User: The target is a bacterial DUF1858 domain-containing protein: MIRKEMKIEDVLRKFPQTVAVFQRFGIDCADCQLSQYEDLEHGAKVHKIHLETLLKGLNDSLKT
The starting binder is an antibody Fv: VH: EVKLEESGGGLVQPGGSMKLSCVASGFSFSLRVMNWVRQSPEKGLEWVAEINISAVPSGTHYAESVKGRFTISRDDSKSSVYLQMNNLRPEDTGIYYCTRGLGSRRAYWGQGTLVTVSA VL: DIVLTQSPASLAVSLGQRATISCRASESVSEGDVSFMNWFQQKPGQPPKLLIYSASNLGSGVPARFSGSGSGTDFSLNIHPMEEDDIAMYFCQQSGGFPRTFGGGTKLEIK

Structure prediction before any mutation:
């Protein structure tokens, strides 16, 4: 389960399927130098993305 | 500096085959979802195919009009994405763009390579 | 497939005025309060350039005179004030589902 406190870099590394989700939401985290320090809550605020919708999209990508 | 350079386009007869290449630089290619999009005067912009990062199994998707005829692939060691096009039809004619993202904040499109399918 | 219908097909707007371009999707392209509708600008001889992502967010380096709005199936691109540099084709594009699809385009001209 992906949570708002998790760092973006850790999410991408542990769950590679989330790359396409981030890109679909407009986040280019692979080029973001802050992704290794930034959690999902702060990333959503910086990119003006609704956190709960992002979390749902990310967690849905983990289902088979 | 981000660069995407498409190549391999040209004139081909209906039923023929062609392979397009796109070489990337200036970003972490292996961490990016990549696309091919084509454009013609008659049909406008038409998404063709998407390929996810190599770590994701079954990470390819195709437009219905090209399924079974086109194959998208990538070679991360060469920072390249490819489009193998078989059994080409006149309606496949257009400029083929390689893209990094479509709706990502920093989406980037190459200059395109022209494919002409004509007798 | 989600069909995107743009209107008008062609639009002429006086310098300094507002240009408004509509895009209607045949199915919702939204999940919750996030809409996967994007807008692109294309000038002759160039590839498309991203203007707006997720219905209302500016792409990198895009001037604030561009704005987007809408949700569900109905979306708009606004340009205010209209400048000569804005003469181009404009396309909407959805990533709400596979296949990804584009609108038919709107030609924007100076009146």
């Amino acid at each position: 389960m992906i949570r708002k406190e998790m760092k973006i870099e850790d999410v991408l590394r542990k769950f590679p399927q989330t790359v396409a989700v981030f890109q679909r939401f407009g986040i280019d985290c692979a080029d973001c130098q802050l992704s290794q320090y930034e959690d999902l809550e702060h990333g959503a605020k910086v990119h003006k993305i609704h956190l709960e919708t992002l979390l749902k999209g990310l967690n849905d990508s983990l289902k088979t | 500096e981000v660069k995407l350079e498409e190549s391999g386009g040209g004139l081909v007869q209906p039923g023929g085959s062609m392979k397009l290449s796109c070489v990337a630089s200036g970003f972490s290619f292996s961490l990016r979802v990549m696309n091919w999009v084509r454009q013609s005067p008659e049909k406008g912009l038409e998404w063709v195919a998407e390929i996810n990062i190599s770590a994701v199994p079954s990470g390819t998707h195709y437009a219905e009009s090209v399924k079974g005829r086109f194959t998208i692939s990538r070679d991360d060691s060469k920072s390249s994405v490819y489009l193998q096009m078989n059994n080409l039809r006149p309606e496949d004619t257009g400029i083929y763009y390689c893209t990094r993202g479509l709706g990502s904040r920093r989406a980037y499109w190459g200059q395109g390579t022209l494919v002409t399918v004509s007798a | 497939d989600i069909v995107l219908t743009q209107s008008p097909a062609s639009l002429a707007v006086s310098l300094g005025q507002r240009a408004t371009i509509s895009c209607r999707a045949s199915e919702s392209v939204s999940e919750g309060d996030v809409s996967f509708m994007n807008w692109f600008q294309q000038k002759p001889g160039q590839p498309p350039k991203l203007l707006i992502y997720s219905a209302s967010n500016l792409g990198s380096g895009v001037p604030a005179r561009f704005s987007g709005s809408g949700s569900g199936t109905d979306f708009s691109l606004n340009i205010h004030p209209m400048e000569e540099d804005d003469i181009a084709m404009y396309f909407c594009q959805q990533s709400g589902g596979f296949p990804r699809t584009f609108g038919g385009g709107t030609k924007l001209e100076i009146k």
What is the site like?

Expert: It spans helices and loops, mixing hydrophobic and charged side chains. The starting antibody has no reliable pose there. Every structure and outcome here is computed, and none comes from an assay. Numbering is sequential along each chain.

User: Is the variant with heavy-chain L31Q and light-chain G96R predicted to be the better binder?

Expert: No, it is predicted comparable, so the start remains the current lead. Neither design settles into a pose that would reveal contacts.

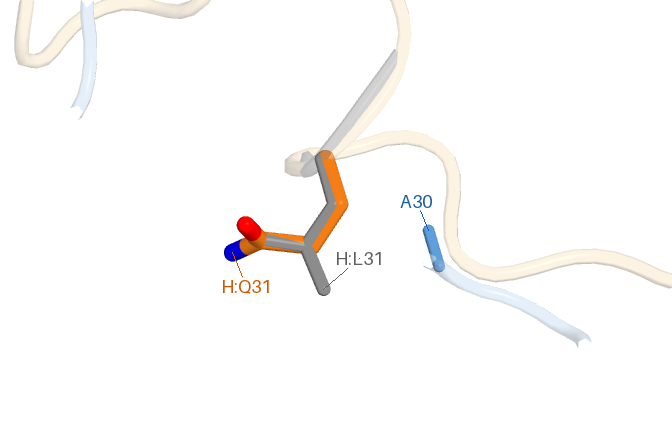
Heavy-chain L31Q with target Ala30, showing the old side chain in gray, the new in orange and target residues in blue. Each close-up shows one of several predicted models, with close polar atoms joined by dashes; the discussion ignores those that don't recur across predictions.

User: What happens if we go with heavy-chain S104Q and light-chain F36I?

Expert: Predicted binding gets weaker. The placement stays uncertain, leaving no contacts to explain why.

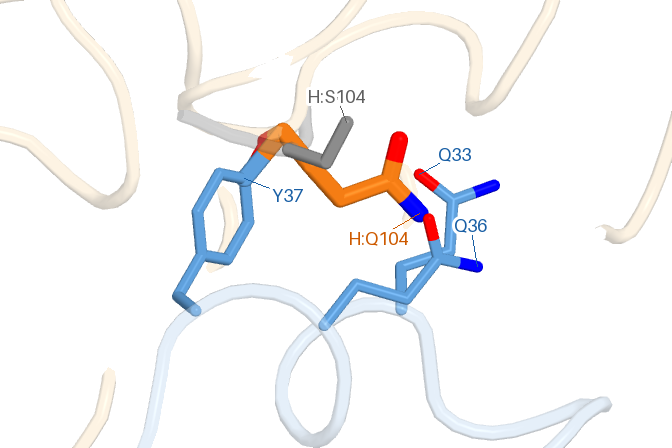
Heavy-chain S104Q with target Gln33, Gln36 and Tyr37, the old binder overlaid on the new pose.

User: How does heavy-chain R105Y with light-chain F36G compare with the current lead?

Expert: It falls short in predicted affinity. Like the previous step, it removes light-chain Phe36, but neither mutation is isolated and no dependable pose emerges.

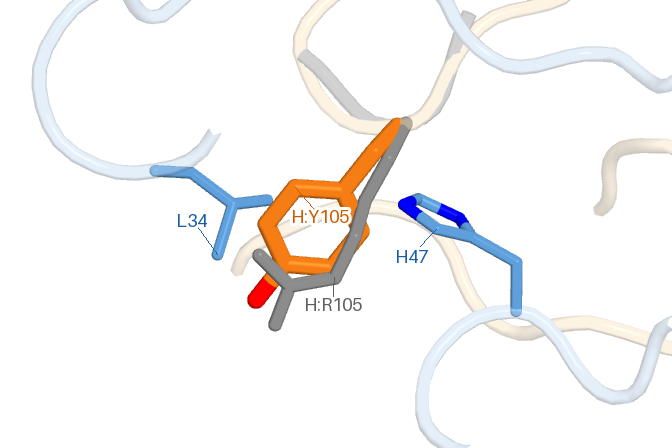
Heavy-chain R105Y with target Leu34 and His47, the old binder overlaid on the new pose.

User: Explain whether heavy-chain L31I with A107S gains or loses affinity.

Expert: Neither; predicted affinity is conserved, and the start stays. A pose appears, but Ile31 only grazes target Val19, Gln23 and Ala30, while Ser107 makes no lasting contact.

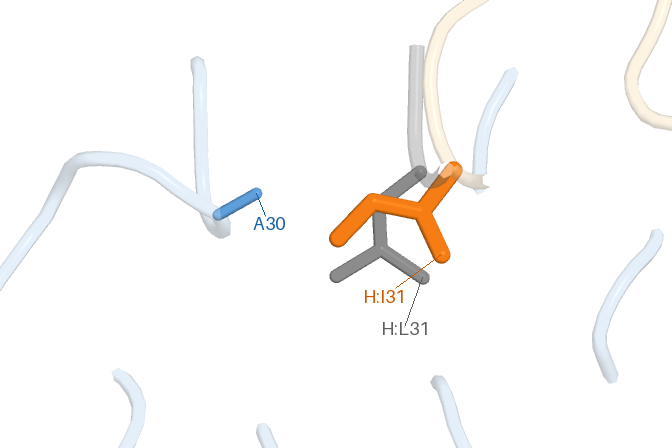
Heavy-chain L31I with target Ala30.

User: True or false: with heavy-chain N52A and light-chain D33P, the antibody binds less well.

Expert: False; it is predicted to bind about as well, so the lead is unchanged. Pro33 rests against target His50, while Ala52 has no consistent partner.

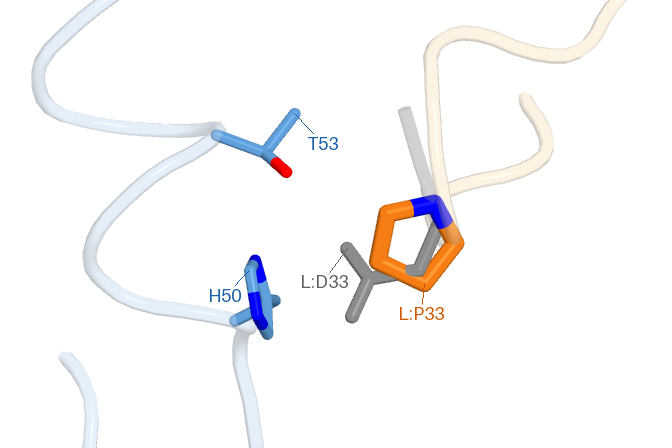
Light-chain D33P with target His50 and Thr53.

User: Do heavy-chain S28R and S104V favour binding or disfavour it?

Expert: They favour it in the prediction, and this becomes the current lead. In the now-defined pose, Val104 in CDR-H3 lies against target Gly26, Ile27 and Asp28, and Arg28 in CDR-H1 brushes target Ala30. Valine's branched hydrophobic side chain may seat the loop, though the mutations share the credit.

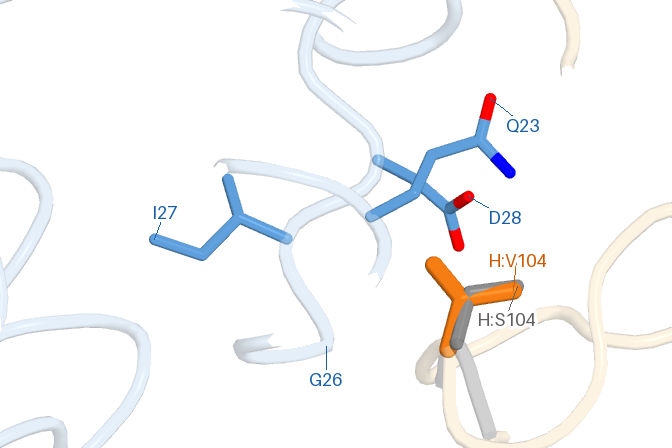
Heavy-chain S104V with target Gln23, Gly26, Ile27 and Asp28.

User: Is heavy-chain N52D predicted to give the better binder?

Expert: Yes, predicted better, and it is carried forward. This CDR-H2 residue gains a negative charge but only skims target Ala20 before and after, so contacts don't explain the gain.

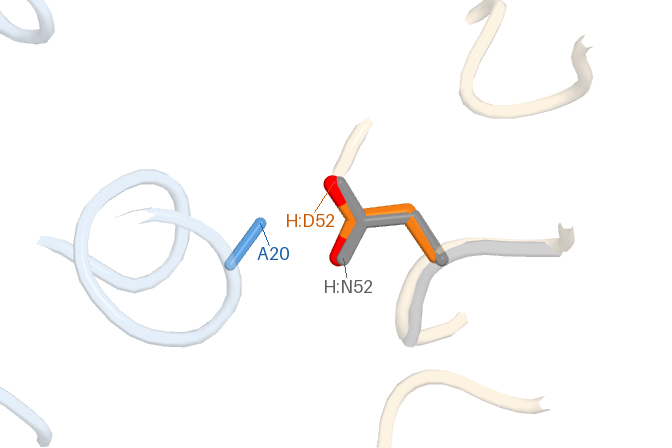
Heavy-chain N52D with target Ala20.

User: What happens with heavy-chain R32Y and A55Y?

Expert: Predicted binding gets much weaker, and the pose becomes uncertain. In the lead, Arg32 forms salt bridges with target Asp28 and Asp31, and Ala55 sits against target Pro16. Either bulky ring might fit poorly.

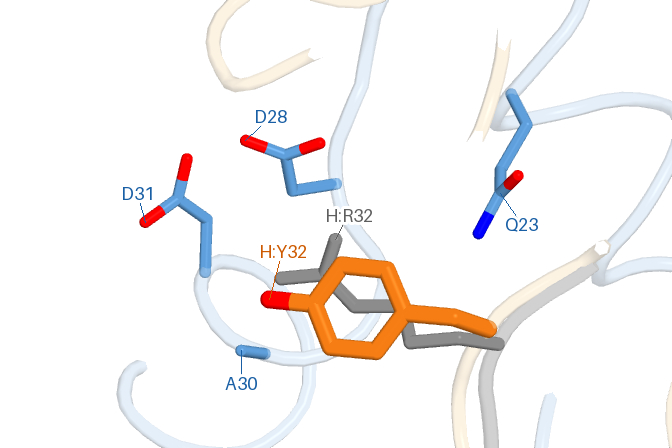
Heavy-chain R32Y with target Gln23, Asp28, Ala30 and Asp31.

User: How does light-chain S54K compare with the current lead?

Expert: It falls far short in predicted affinity, with no reliable pose. The lead's Ser54 in CDR-L2 hydrogen-bonds to the backbone of target Phe25. A long, charged lysine apparently doesn't suit this design's arrangement.

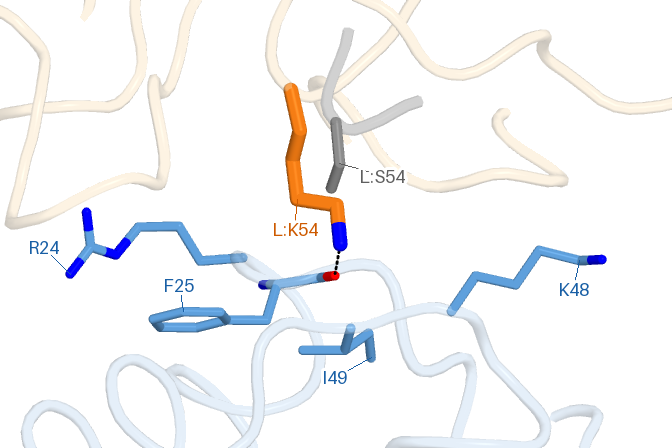
Light-chain S54K with target Arg24, Phe25, Lys48 and Ile49.

User: Does light-chain S95N with G96L gain or lose affinity?

Expert: It loses predicted affinity. Both CDR-L3 positions originally hydrogen-bond through their backbones to target Arg24. Leu96 keeps its bond, but Asn95 only grazes target Gln23 and Arg24. That loss may outweigh relieving the like-charge approach of light-chain Arg100 to target Arg24.

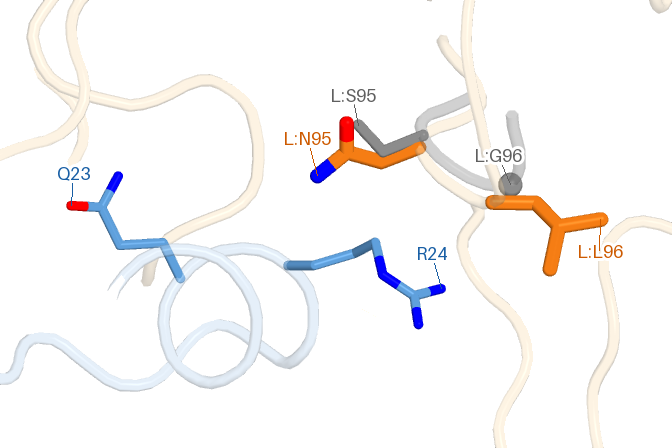
Light-chain S95N and G96L with target Gln23 and Arg24.

User: True or false: with light-chain F36Y and S95Q, the antibody binds less well.

Expert: True, far less well by prediction, and it has no settled pose. The lead's Phe36 nestles against target Arg24 and Phe25, and Ser95 makes its backbone hydrogen bond. An added hydroxyl or a longer amide could crowd this patch.

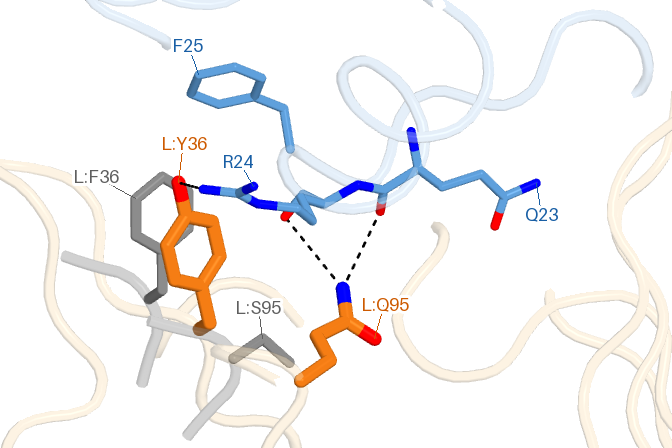
Light-chain F36Y and S95Q with target Gln23, Arg24 and Phe25.

User: Do heavy-chain R32M and light-chain S54K favour binding or disfavour it?

Expert: They favour predicted binding, giving a new lead. Heavy-chain Met32 trades arginine's salt bridges for packing against target Gln23 and Ala30. Heavy-chain Arg100 now pairs with target Asp28, and heavy-chain Phe27 and Arg28 engage target Ala30. Light-chain Lys54 keeps serine's bond to the target Phe25 backbone, adds one to His47 and leans on Phe25 and Gly26.

Some contacts go, including heavy-chain Val104 with target Ile27. Since S54K alone fares badly, Met32 seems to allow a shift that accommodates the lysine.

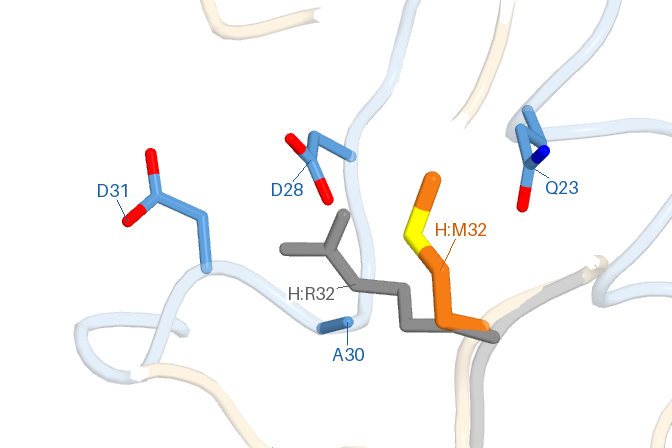
Heavy-chain R32M with target Gln23, Asp28, Ala30 and Asp31.

User: Is the variant with light-chain D33T and Y53K predicted to be better?

Expert: No, predicted far worse. Thr33 still touches target His50 but lacks aspartate's hydrogen bonds to that residue's backbone and to target Thr53. Lys53 hardly reaches target Gly26, which the framework tyrosine covers. Heavy-chain Val104 and light-chain Val34 and Lys54 also lose packing, suggesting wider loosening.

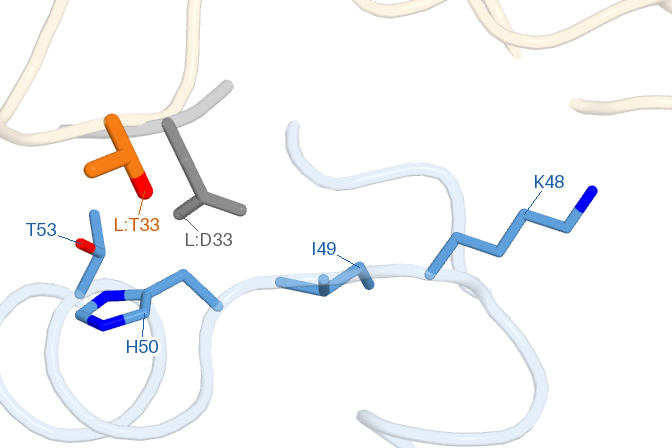
Light-chain D33T with target Lys48, Ile49, His50 and Thr53.

User: What happens with light-chain F36Y and K54I?

Expert: Predicted binding gets much weaker, with no dependable pose. Isoleucine cannot make lysine's side-chain hydrogen bonds to the target backbone. Tyrosine again replaces the phenylalanine beside target Arg24 and Phe25, though never alone, so its share is unclear.

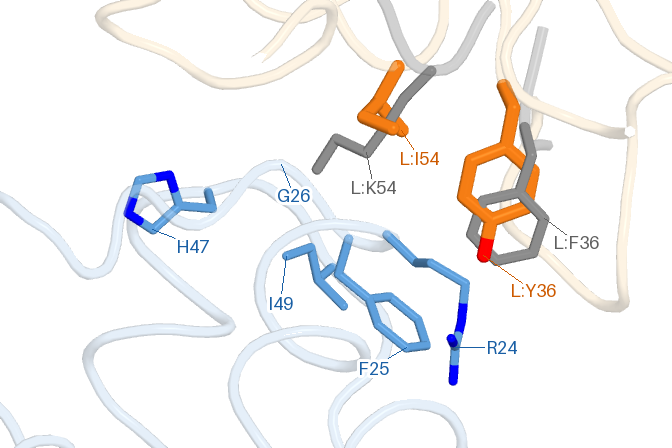
Light-chain K54I and F36Y with target Arg24, Phe25, Gly26, His47 and Ile49.

User: How does heavy-chain A55P with light-chain F36M compare with the current lead?

Expert: It outperforms the lead in predicted affinity and replaces it. Pro55 keeps alanine's contact with target Pro16, and Met36 keeps phenylalanine's with target Arg24 and Phe25. Heavy-chain Leu31 now reaches target Leu12, and light-chain Glu31 reaches target Phe25, although heavy-chain Arg28 nears the like-charged target Arg13. A stiffer CDR-H2 or a more pliable methionine may improve the fit.

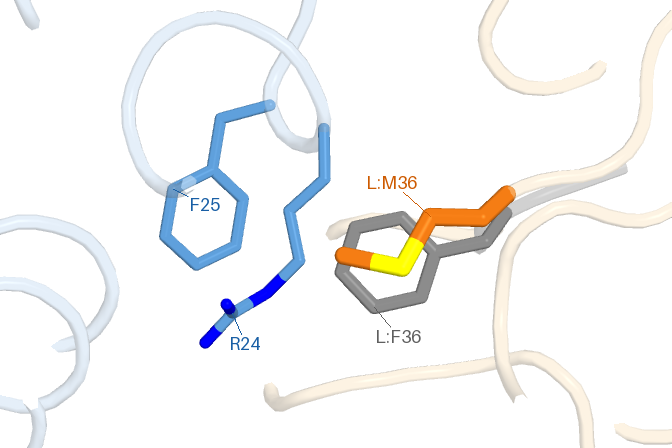
Light-chain F36M with target Arg24 and Phe25.

User: Does heavy-chain L31P with light-chain G32A gain or lose affinity?

Expert: It loses much of its predicted affinity and has no clear pose. The lead's Leu31 fits against target Leu12, Cys29 and Ala30, while Gly32 just brushes target Thr53. Proline may sacrifice that hydrophobic reach, and either mutation could distort its loop.

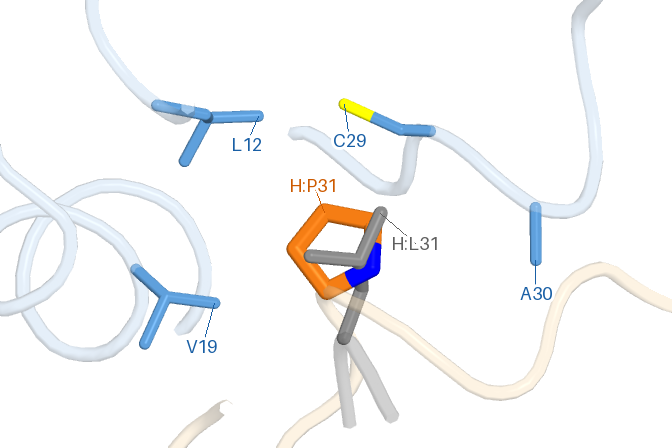
Heavy-chain L31P with target Leu12, Val19, Cys29 and Ala30.

User: True or false: with heavy-chain R106K and light-chain D33G, the antibody binds less well.

Expert: True, it is predicted to bind far less well. Lys106 preserves the salt bridge to target Asp31. Gly33 merely skims target Lys48, giving up aspartate's packing against target Ile49 and His50 and its hydrogen bonds to His50 and Thr53. That looks the likelier cause, though heavy-chain Leu31 also loses packing.

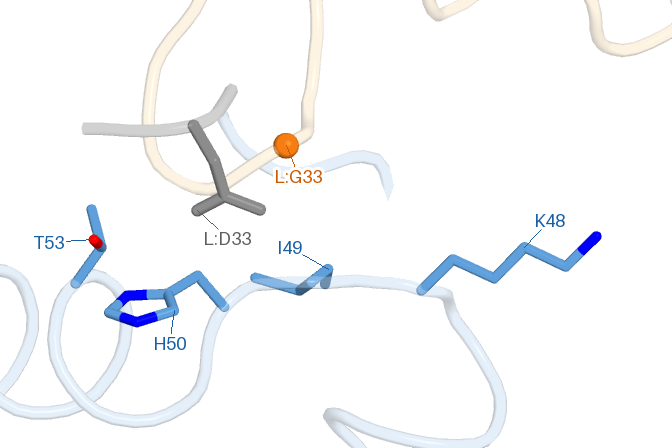
Light-chain D33G with target Lys48, Ile49, His50 and Thr53.

User: Do heavy-chain F27M and R28Y favour binding or disfavour it?

Expert: They strongly disfavour predicted binding, and the pose becomes uncertain. In the lead, both residues press against target Ala30, and Arg28 adds a backbone hydrogen bond there and a salt bridge to target Glu9. Tyrosine cannot replace that charge, which may contribute.

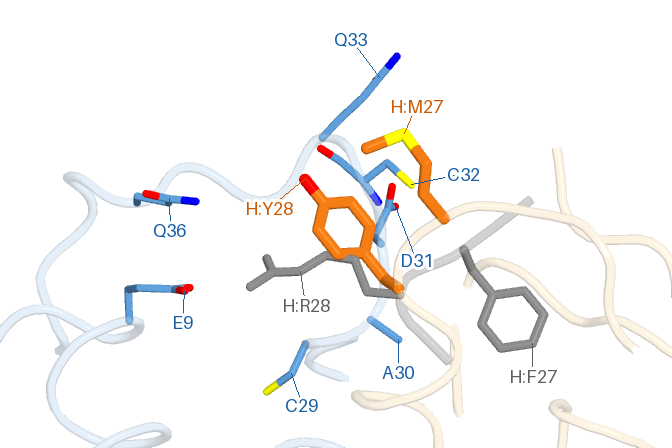
Heavy-chain R28Y and F27M with target Glu9, Cys29, Ala30, Asp31, Cys32, Gln33 and Gln36, the variant overlaid on the earlier design's pose.

User: Which design comes out best?

Expert: It carries heavy-chain S28R, R32M, N52D, A55P and S104V with light-chain F36M and S54K. Its modelled interface is confident, and it is predicted to bind far better than the start: VH: EVKLEESGGGLVQPGGSMKLSCVASGFRFSLMVMNWVRQSPEKGLEWVAEIDISPVPSGTHYAESVKGRFTISRDDSKSSVYLQMNNLRPEDTGIYYCTRGLGVRRAYWGQGTLVTVSA VL: DIVLTQSPASLAVSLGQRATISCRASESVSEGDVSMMNWFQQKPGQPPKLLIYKASNLGSGVPARFSGSGSGTDFSLNIHPMEEDDIAMYFCQQSGGFPRTFGGGTKLEIK

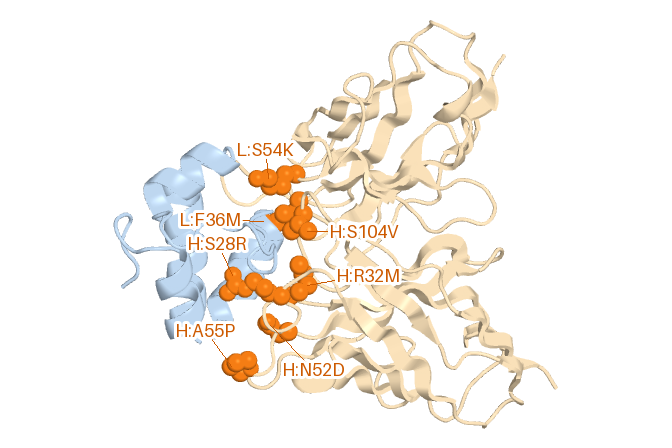
The whole final complex, with the target pale blue, the binder pale orange and side chains differing from the start as orange spheres.

User: What does this target want from a binder?

Expert: The predictions favour hydrophobic packing bordered by charge pairs. On the heavy chain, Phe27, Leu31 and Met32 surround target Ala30, Ile53, Pro55 and Val56 cover target Pro16, and Val104 lies over target Gly26. Arg28, Arg100 and Arg106 supply positive charges for target Glu9, Asp28 and Asp31 respectively. Heavy-chain Asp52 helps for unclear reasons.

On the light chain, they favour nonpolar Val34 and Met36 against target Phe25, Tyr53 over target Gly26, and Glu31 opposite target Arg24. Light-chain Asp33 supplies hydrogen bonds to target His50 and Thr53, and light-chain Lys54 bonds to the target backbone but helps only alongside heavy-chain Met32.

They discourage tyrosine at heavy-chain 28, 32 or 55 or light-chain 36, proline at heavy-chain 31, enlarging light-chain Ser95, and stripping the hydrogen bonds from light-chain 33 or 54. These warnings come from paired mutations, so individual blame remains uncertain.